The target is a bacterial thioredoxin family protein: MPEDPAGQTQIKVLGPGCPECDRLERDLMAVMSELNLPADLEHVRDVKEIACYGVMGSPALVINGKVVAVGRVPSKSQLKEWLKTVSKK

The starting antibody Fv, with each chain numbered sequentially and its residues prefixed H: (heavy) or L: (light), unlike the target's: VH: QVQLQQSGPRLVRPSQTLSLTCAISGDLDPSKIYLWSWIRQSPSRGLEWLGRTVLENFRYNDYAVSVKSRITVNPDTSRNQFTLQLNSVTPEDTALYYCARSDWFTPGRPLDYWGQGTLVTVSS VL: QSALTQPASVSGSPGQSITISCTGTSSDVLSDSSVSWYQQHPDKAPKVLLYDDSKRASGVSSRFSGSKSGNTASLTISGLQAEDQADYHCSSPGIYTAYVFGGGTKLTVL

Predicted structure:
Amino acid sequence: MPEDPAGQTQIKVLGPGCPECDRLERDLMAVMSELNLPADLEHVRDVKEIACYGVMGSPALVINGKVVAVGRVPSKSQLKEWLKTVSKK
Amino acid sequence: QVQLQQSGPRLVRPSQTLSLTCAISGDLDPSKIYLWSWIRQSPSRGLEWLGRTVLENFRYNDYAVSVKSRITVNPDTSRNQFTLQLNSVTPEDTALYYCARSDWFTPGRPLDYWGQGTLVTVSS
Amino acid sequence: QSALTQPASVSGSPGQSITISCTGTSSDVLSDSSVSWYQQHPDKAPKVLLYDDSKRASGVSSRFSGSKSGNTASLTISGLQAEDQADYHCSSPGIYTAYVFGGGTKLTVL
Repeated sequence: MPEDPAGQTQIKVLGPGCPECDRLERDLMAVMSELNLPADLEHVRDVKEIACYGVMGSPALVINGKVVAVGRVPSKSQLKEWLKTVSKK
Repeated sequence: QVQLQQSGPRLVRPSQTLSLTCAISGDLDPSKIYLWSWIRQSPSRGLEWLGRTVLENFRYNDYAVSVKSRITVNPDTSRNQFTLQLNSVTPEDTALYYCARSDWFTPGRPLDYWGQGTLVTVSS
Repeated sequence: QSALTQPASVSGSPGQSITISCTGTSSDVLSDSSVSWYQQHPDKAPKVLLYDDSKRASGVSSRFSGSKSGNTASLTISGLQAEDQADYHCSSPGIYTAYVFGGGTKLTVL
């Protein structure tokens, strides 16, 4: 389901369990806590569900329905920048 | 000291929704992010992790693929509790259900506190 | 097939040391995964003993130790006592679940 634009930021980490998926989630939680950001984060492990996003790598990061990273873990600075930008709206 | 107290119906008919509540009491370290899980145990399947959430101003969910289509784990921060809903149950869902805590930042995320367990029977 | 393999039972006499093994399949590569161990007495919830392969949880006796070599983790209990009689479960992160648990090992103290 697409997230509600008037509600909370919707974040999904797409990937089967792996160390890089864990690292991305760890950094996201740390950033959301630091920013006091009321967002919804979901770890999506099911390959059928992941396929619906059309991504060609793992982990993948989806913010408000948009795939923003594939096959890598963005830096914490980049995560902060993205999350600050979407929360201002 | 942290305590997890479970409640909910112990008998559920097939095709209905299994619902359990885990209430949390005691002192939590405010500098940590805790994860709150549901696990079940049966003689035939052993221990099975089902899903987890957080009790923070943000939401987080992670579910075992085997139950993803039927499960919801909901936080209730105002009551310091979280719930399990498992839809469309069958007798294979008969098990002893536990809630448990882990700390996101501790390596291995050990489940360090567990509720008392609730035996749920799915039977017509 | 994605389960962690443990012996069904082990036994020992008071004062002896025993070891319980936990072996992953190719889909559960323990060499790169953190292993935890849980003790479960009858009619009780599991209690974490060890995490991150060898670190003891708070309040756990130094008689409990853990190691991992390749795709096999081991729990060793030294100075076996009657109260050690319980089921023991290993666990590691999984692909399709946050926790994969072994089938458990029943320890009998003779």

All structures and outcomes here are computed rather than measured, so they remain unverified predictions.

Would H:N57S + H:F58R + H:N61G + L:Y96N be preferred over the starting sequence? No, it is predicted to bind worse. H:Ser57 loses the hydrogen bonds to the target's Asn36, and H:Arg58 puts a charge where a phenyl ring lay against Met29 and Met32, plausibly a poor trade. H:Gly61 keeps its backbone hydrogen bonds and L:Asn96 still only grazes Arg45, but no single edit can be blamed.

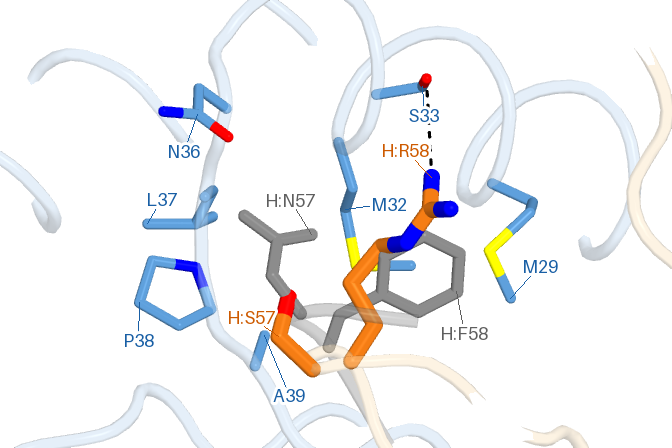
H:F58R and H:N57S, with old side chains gray, new ones orange, and target residues including Met29, Met32 and Asn36 blue. The close-ups each come from a single predicted structure, whose polar contacts are dashed; the text goes by what most predictions agree on, which may be fewer bonds.

What should we expect from H:I33S + H:N57M + H:R59Y + L:A98H? Greatly diminished binding is predicted. In the parent sequence, H:Ile33 rests on Met29, H:Asn57 bonds to Asn36, and H:Arg59 lies against Asp40 while pairing its backbone with Ala39 and Leu41. The variant cannot be placed reliably on the target, so its contacts offer no explanation.

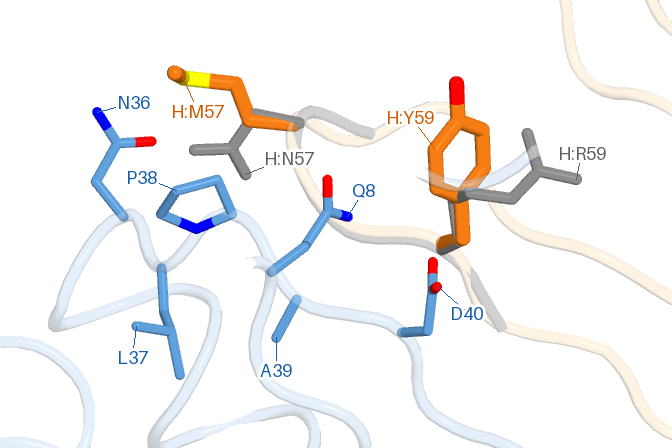
H:R59Y and H:N57M beside target residues Gln8 and Asn36 through Asp40.

Does L:I95R make the binder less effective? No, it is predicted to be more effective, and the edit joins the parent sequence. Like isoleucine, the arginine touches Pro16 and uses its backbone to bond with Gly17 and Arg45. Its neighbour L:Tyr96 now also settles against Pro16, which may help, since the contacts of L:Arg95 itself do not explain the gain.

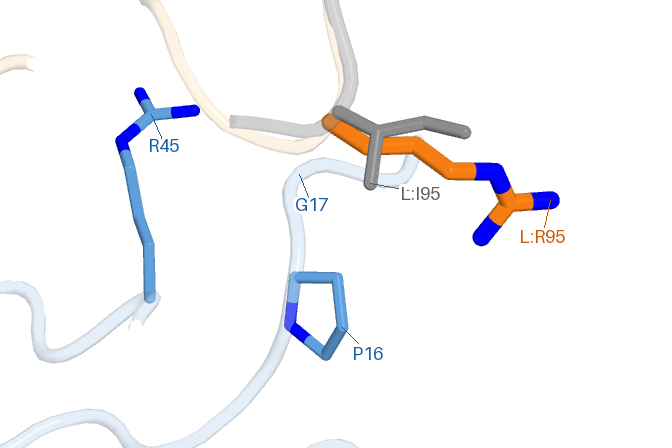
L:I95R with the target's Pro16, Gly17 and Arg45.

Does L:T97S give the target a stronger partner? No, an equivalent one by prediction, so threonine stays. Removing the methyl group costs this residue its backbone hydrogen bond to Arg45, and H:Asn57 loses its bond to the Asn36 backbone. Neither seems essential.

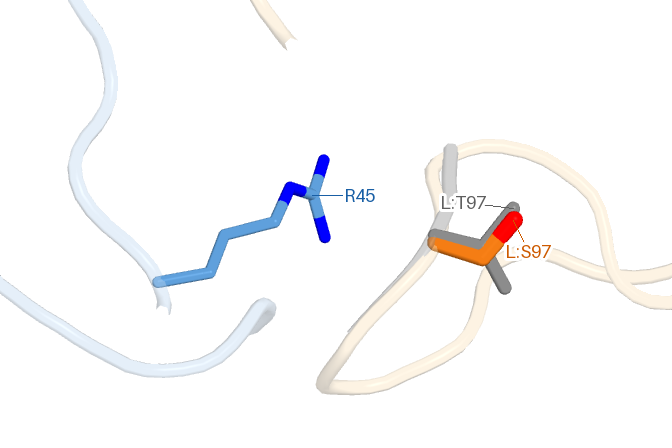
L:T97S beside the target's Arg45.

Does H:L35F push affinity up or down? Predicted affinity goes up, and the edit is kept. Leucine in this first heavy-chain loop hardly reaches Met29, whereas phenylalanine presses against it. An aromatic ring suits methionine's polarizable sulfur, a likely reason for the gain. Nearby, H:Phe58 picks up Pro38, and H:Trp104 exchanges contact with Glu25 for Ala30.

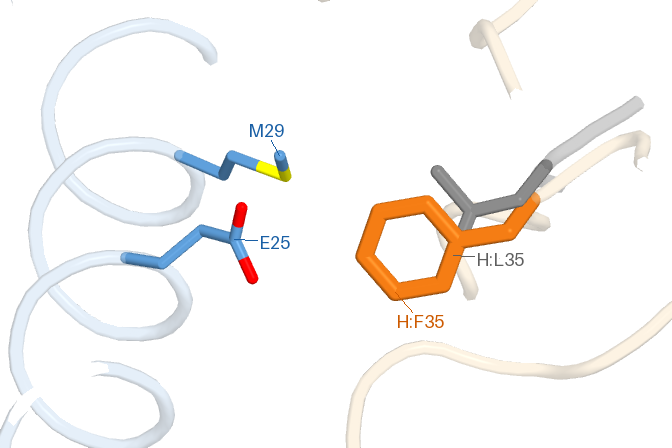
H:L35F with the target's Glu25 and Met29.

Verdict on H:N57S + H:F58I + H:R109H + L:A98S? Strongly detrimental to predicted binding. H:Ser57 lets go of Asn36, the smaller H:Ile58 misses Ser33 and Pro38, and H:His109 gives up arginine's salt bridges to Asp22 and Glu25. Lost packing and charge pairing probably outweigh a new hydrogen bond from L:Ser98 to Arg45 and a salt bridge from H:Arg59 to Asp40.

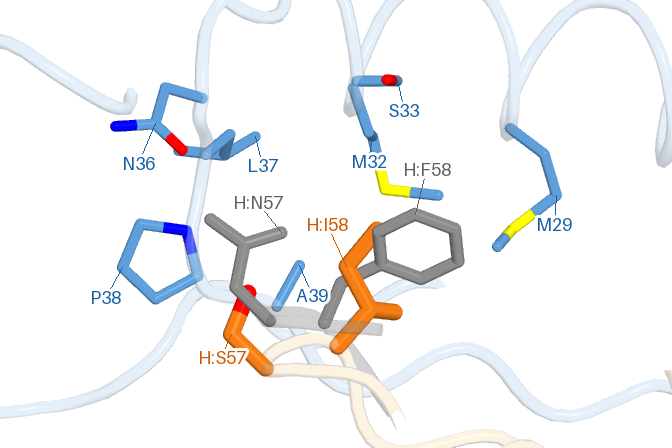
H:F58I and H:N57S near the target's Met29, Met32, Ser33, Asn36 and Pro38.

Would H:F35T + H:N57H + H:F58R + H:F105W be preferred for engaging the target? No, the parent sequence is predicted to bind far better. Replacing the two phenylalanines removes their contacts with Met29, and H:His57 drops the hydrogen bond to Asn36. H:Trp105 spreads beyond Arg26 onto Met29 and Ala30, but apparently cannot make up for those losses.

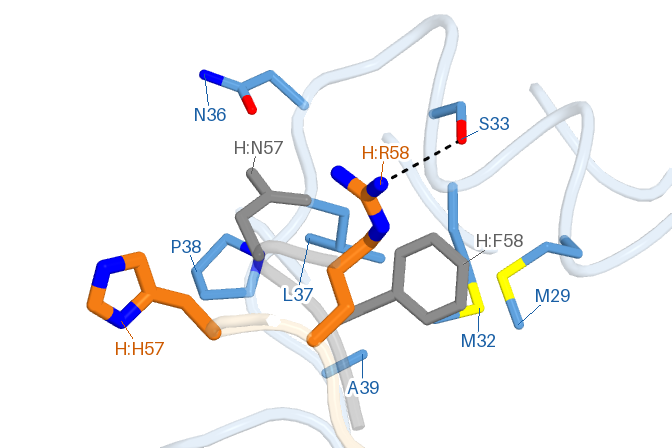
H:F58R and H:N57H near the target's Met29, Met32, Ser33 and Asn36.

What is the expected effect of H:F58I + L:R95L + L:Y96T + L:A98W? Binding is expected to fall sharply. The edits remove the ring covering Met29 and Met32, replace both residues lying on Pro16, and introduce a bulky tryptophan near Arg45. Any of these could matter, but with no dependable model of the complex, the cause stays open.

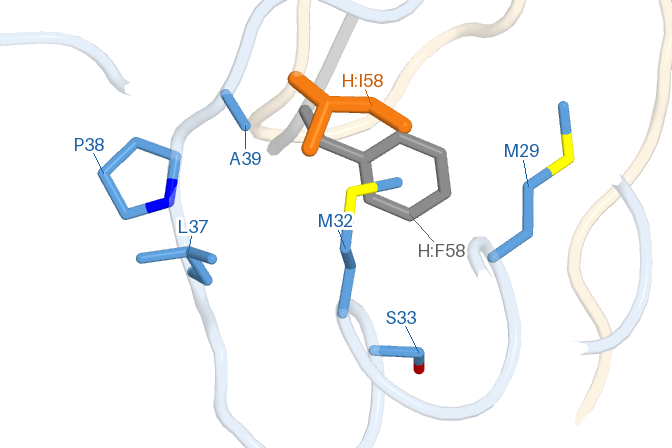
H:F58I with target residues including Met29, Met32, Ser33 and Pro38.

Does H:N57I + H:N61R + H:W104V + L:P93R render the binder less effective? No, it is predicted to bind better, and it becomes the parent sequence. Where proline made no lasting contact, L:Arg93 reaches Cys18 and Pro19 and forms a salt bridge with Asp22. H:Arg61 retains the backbone pairing with Leu41 and His43 and adds salt bridges to Asp40 and Glu42, though it approaches the positive Lys12.

H:Ile57 trades a hydrogen bond for packing against Asn36 and Pro38, while H:Val104 keeps Arg26 and shifts from Ala30 to Met29. L:Gly94 and L:Arg95 lose their backbone bonds to the target. Better matching of the target's acidic residues is a plausible explanation, but the edits arrive together and share the credit.

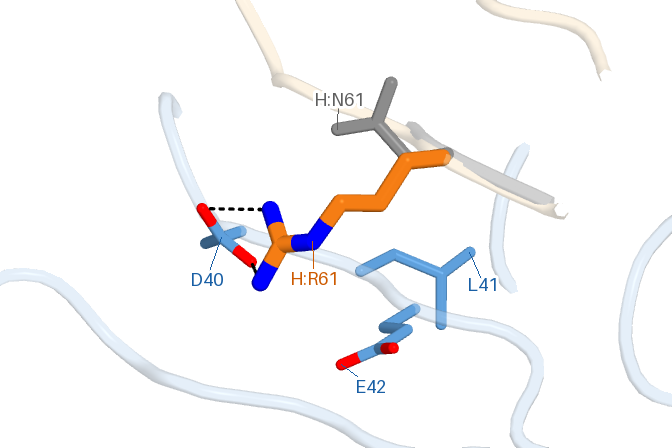
H:N61R alongside the target's Asp40, Leu41 and Glu42.

Does H:F105R make a stronger partner than the parent sequence? No, the two are computed to be about equal, and phenylalanine stays. Arginine in this third heavy-chain loop still lies against Arg26, despite their like charges, but no longer touches Ala30. The ring appears dispensable here.

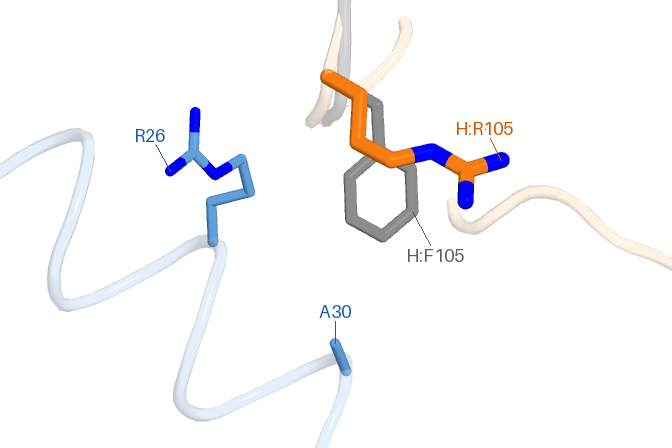
H:F105R with the target's Arg26 and Ala30.

Which way does H:R61V move affinity? Neither way, the prediction suggests, so arginine remains. Valine forfeits the salt bridges to Asp40 and Glu42 but preserves the backbone pairing and the packing on Glu42. Perhaps those bridges add little, or perhaps their loss is offset, since the repulsion from Lys12 disappears and L:Arg95 recovers its backbone bonds.

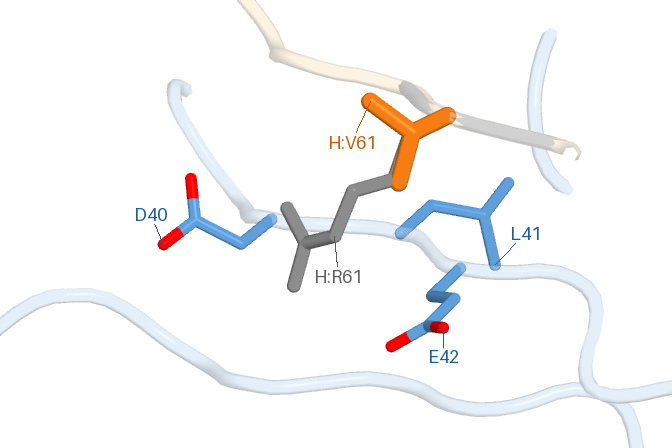
H:R61V alongside the target's Asp40, Leu41 and Glu42.

And the verdict on H:I33L? Neutral for predicted binding, and not adopted. Leucine keeps the contact with Met29 and adds Ser33, while H:Val54 slips off Met29. Either hydrophobic isomer seems to serve against this helix.

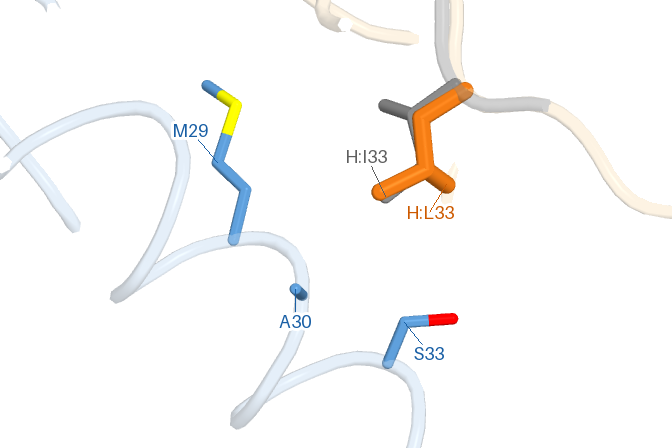
H:I33L with the target's Met29, Ala30 and Ser33.

Would H:R61N + H:R109Y + L:A57P + L:R93Y be preferred over the parent sequence? No, its modelled binding is far weaker. Both tyrosines still meet Asp22, but neutral rings cannot reproduce the arginines' salt bridges to Asp22 and Glu25. H:Asn61 also loses its bridges, and L:Pro57 makes no stable contact. Since valine is tolerated in place of H:Arg61, suspicion falls on the charge lost around Asp22, although this variant does not isolate it.

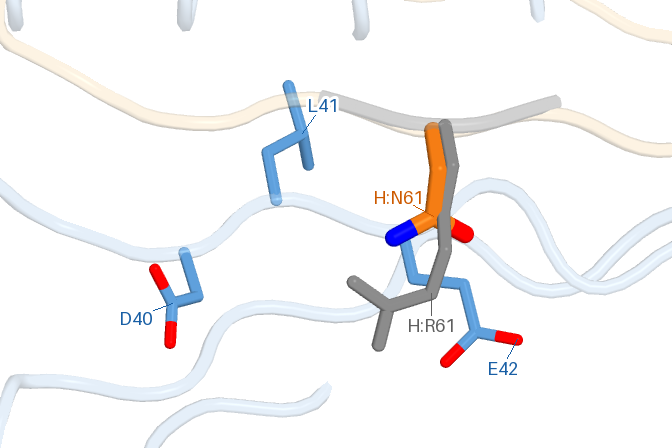
H:R61N alongside the target's Asp40, Leu41 and Glu42.

What should H:F58W do to binding? It is expected to have little effect, so the parent sequence stands. Tryptophan covers Met29, Met32, Pro38 and Ala39 as phenylalanine does, and the contact with Ser33 becomes a hydrogen bond, while H:Val54 loses Met29. This patch seems to accept a larger ring without rewarding it.

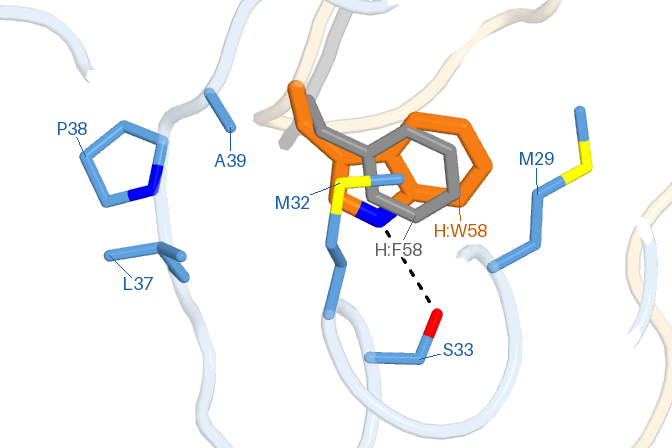
H:F58W with target residues including Met29, Met32, Ser33, Pro38 and Ala39.

Does H:I57S leave the binder less effective? No, it is predicted to be about as effective, and isoleucine is retained. Serine replaces packing against Asn36 and Pro38 with a hydrogen bond to Asn36, and L:Arg95 regains its backbone bonds. This tolerance hints that the earlier variants carrying H:Ser57 suffer mainly from their other edits.

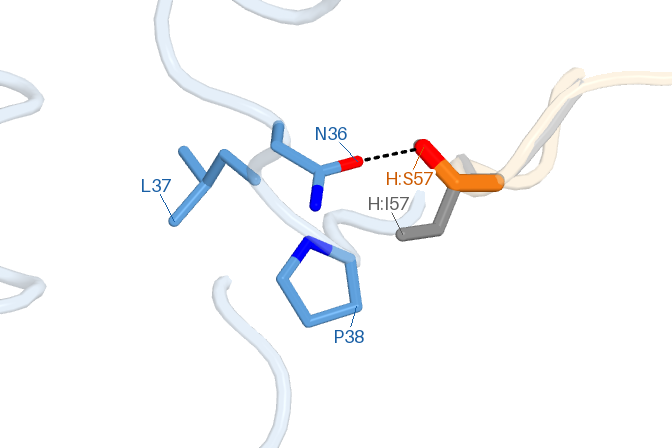
H:I57S beside the target's Asn36, Leu37 and Pro38.

Does H:Y60F offer the target a stronger partner? No, a comparable one is predicted, and tyrosine stays. Losing the hydroxyl removes the hydrogen bond to Glu25, but the ring remains on Met29 and Leu41 and now touches His43. The ring probably matters more than its hydroxyl.

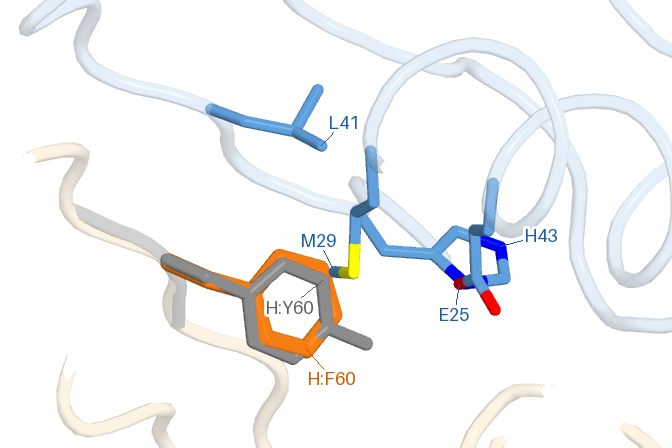
H:Y60F with the target's Glu25, Met29, Leu41 and His43.

The best design overall carries H:L35F + H:N57I + H:N61R + H:W104V + L:P93R + L:I95R and is predicted to bind far better than the start: VH: QVQLQQSGPRLVRPSQTLSLTCAISGDLDPSKIYFWSWIRQSPSRGLEWLGRTVLEIFRYRDYAVSVKSRITVNPDTSRNQFTLQLNSVTPEDTALYYCARSDVFTPGRPLDYWGQGTLVTVSS VL: QSALTQPASVSGSPGQSITISCTGTSSDVLSDSSVSWYQQHPDKAPKVLLYDDSKRASGVSSRFSGSKSGNTASLTISGLQAEDQADYHCSSRGRYTAYVFGGGTKLTVL

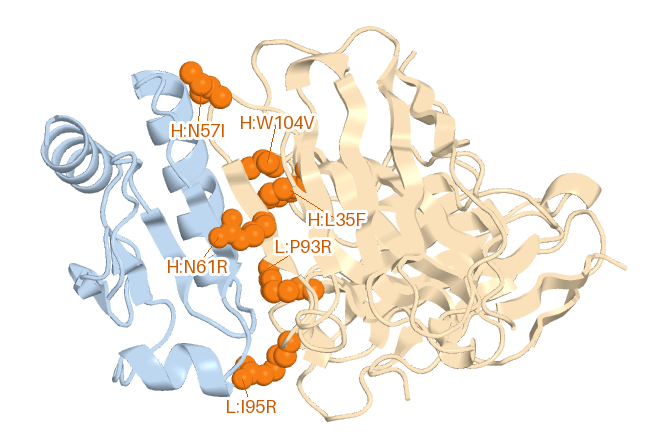
The final complex, with the target pale blue, the binder pale orange, and side chains that differ from the start as orange spheres.

So what does this target want from a binder? The predictions favor a hydrophobic cover over the helix bearing Met29 and Met32, with aromatic rings at H:35, H:58 and H:60 and an aliphatic side chain at H:33. They also appear to favor positive charge facing Asp22 and Glu25, supplied by H:Arg109 and L:Arg93, though that evidence comes from combined edits. Near Pro16, arginine is preferred to isoleucine at L:95, with L:Tyr96 packing alongside.

The backbones of H:59 and H:61 pair with the target from Ala39 to His43, and H:61 can do so as either arginine or valine. The framework residues H:Asp62 and H:Lys68 add salt bridges whose value no variant tests. There is latitude at H:57, H:105 and L:97, where single edits leave predicted binding about the same. What the predictions advise against are combinations that strip the rings from Met29, put a charged or smaller residue at H:58, or remove the arginines around Asp22.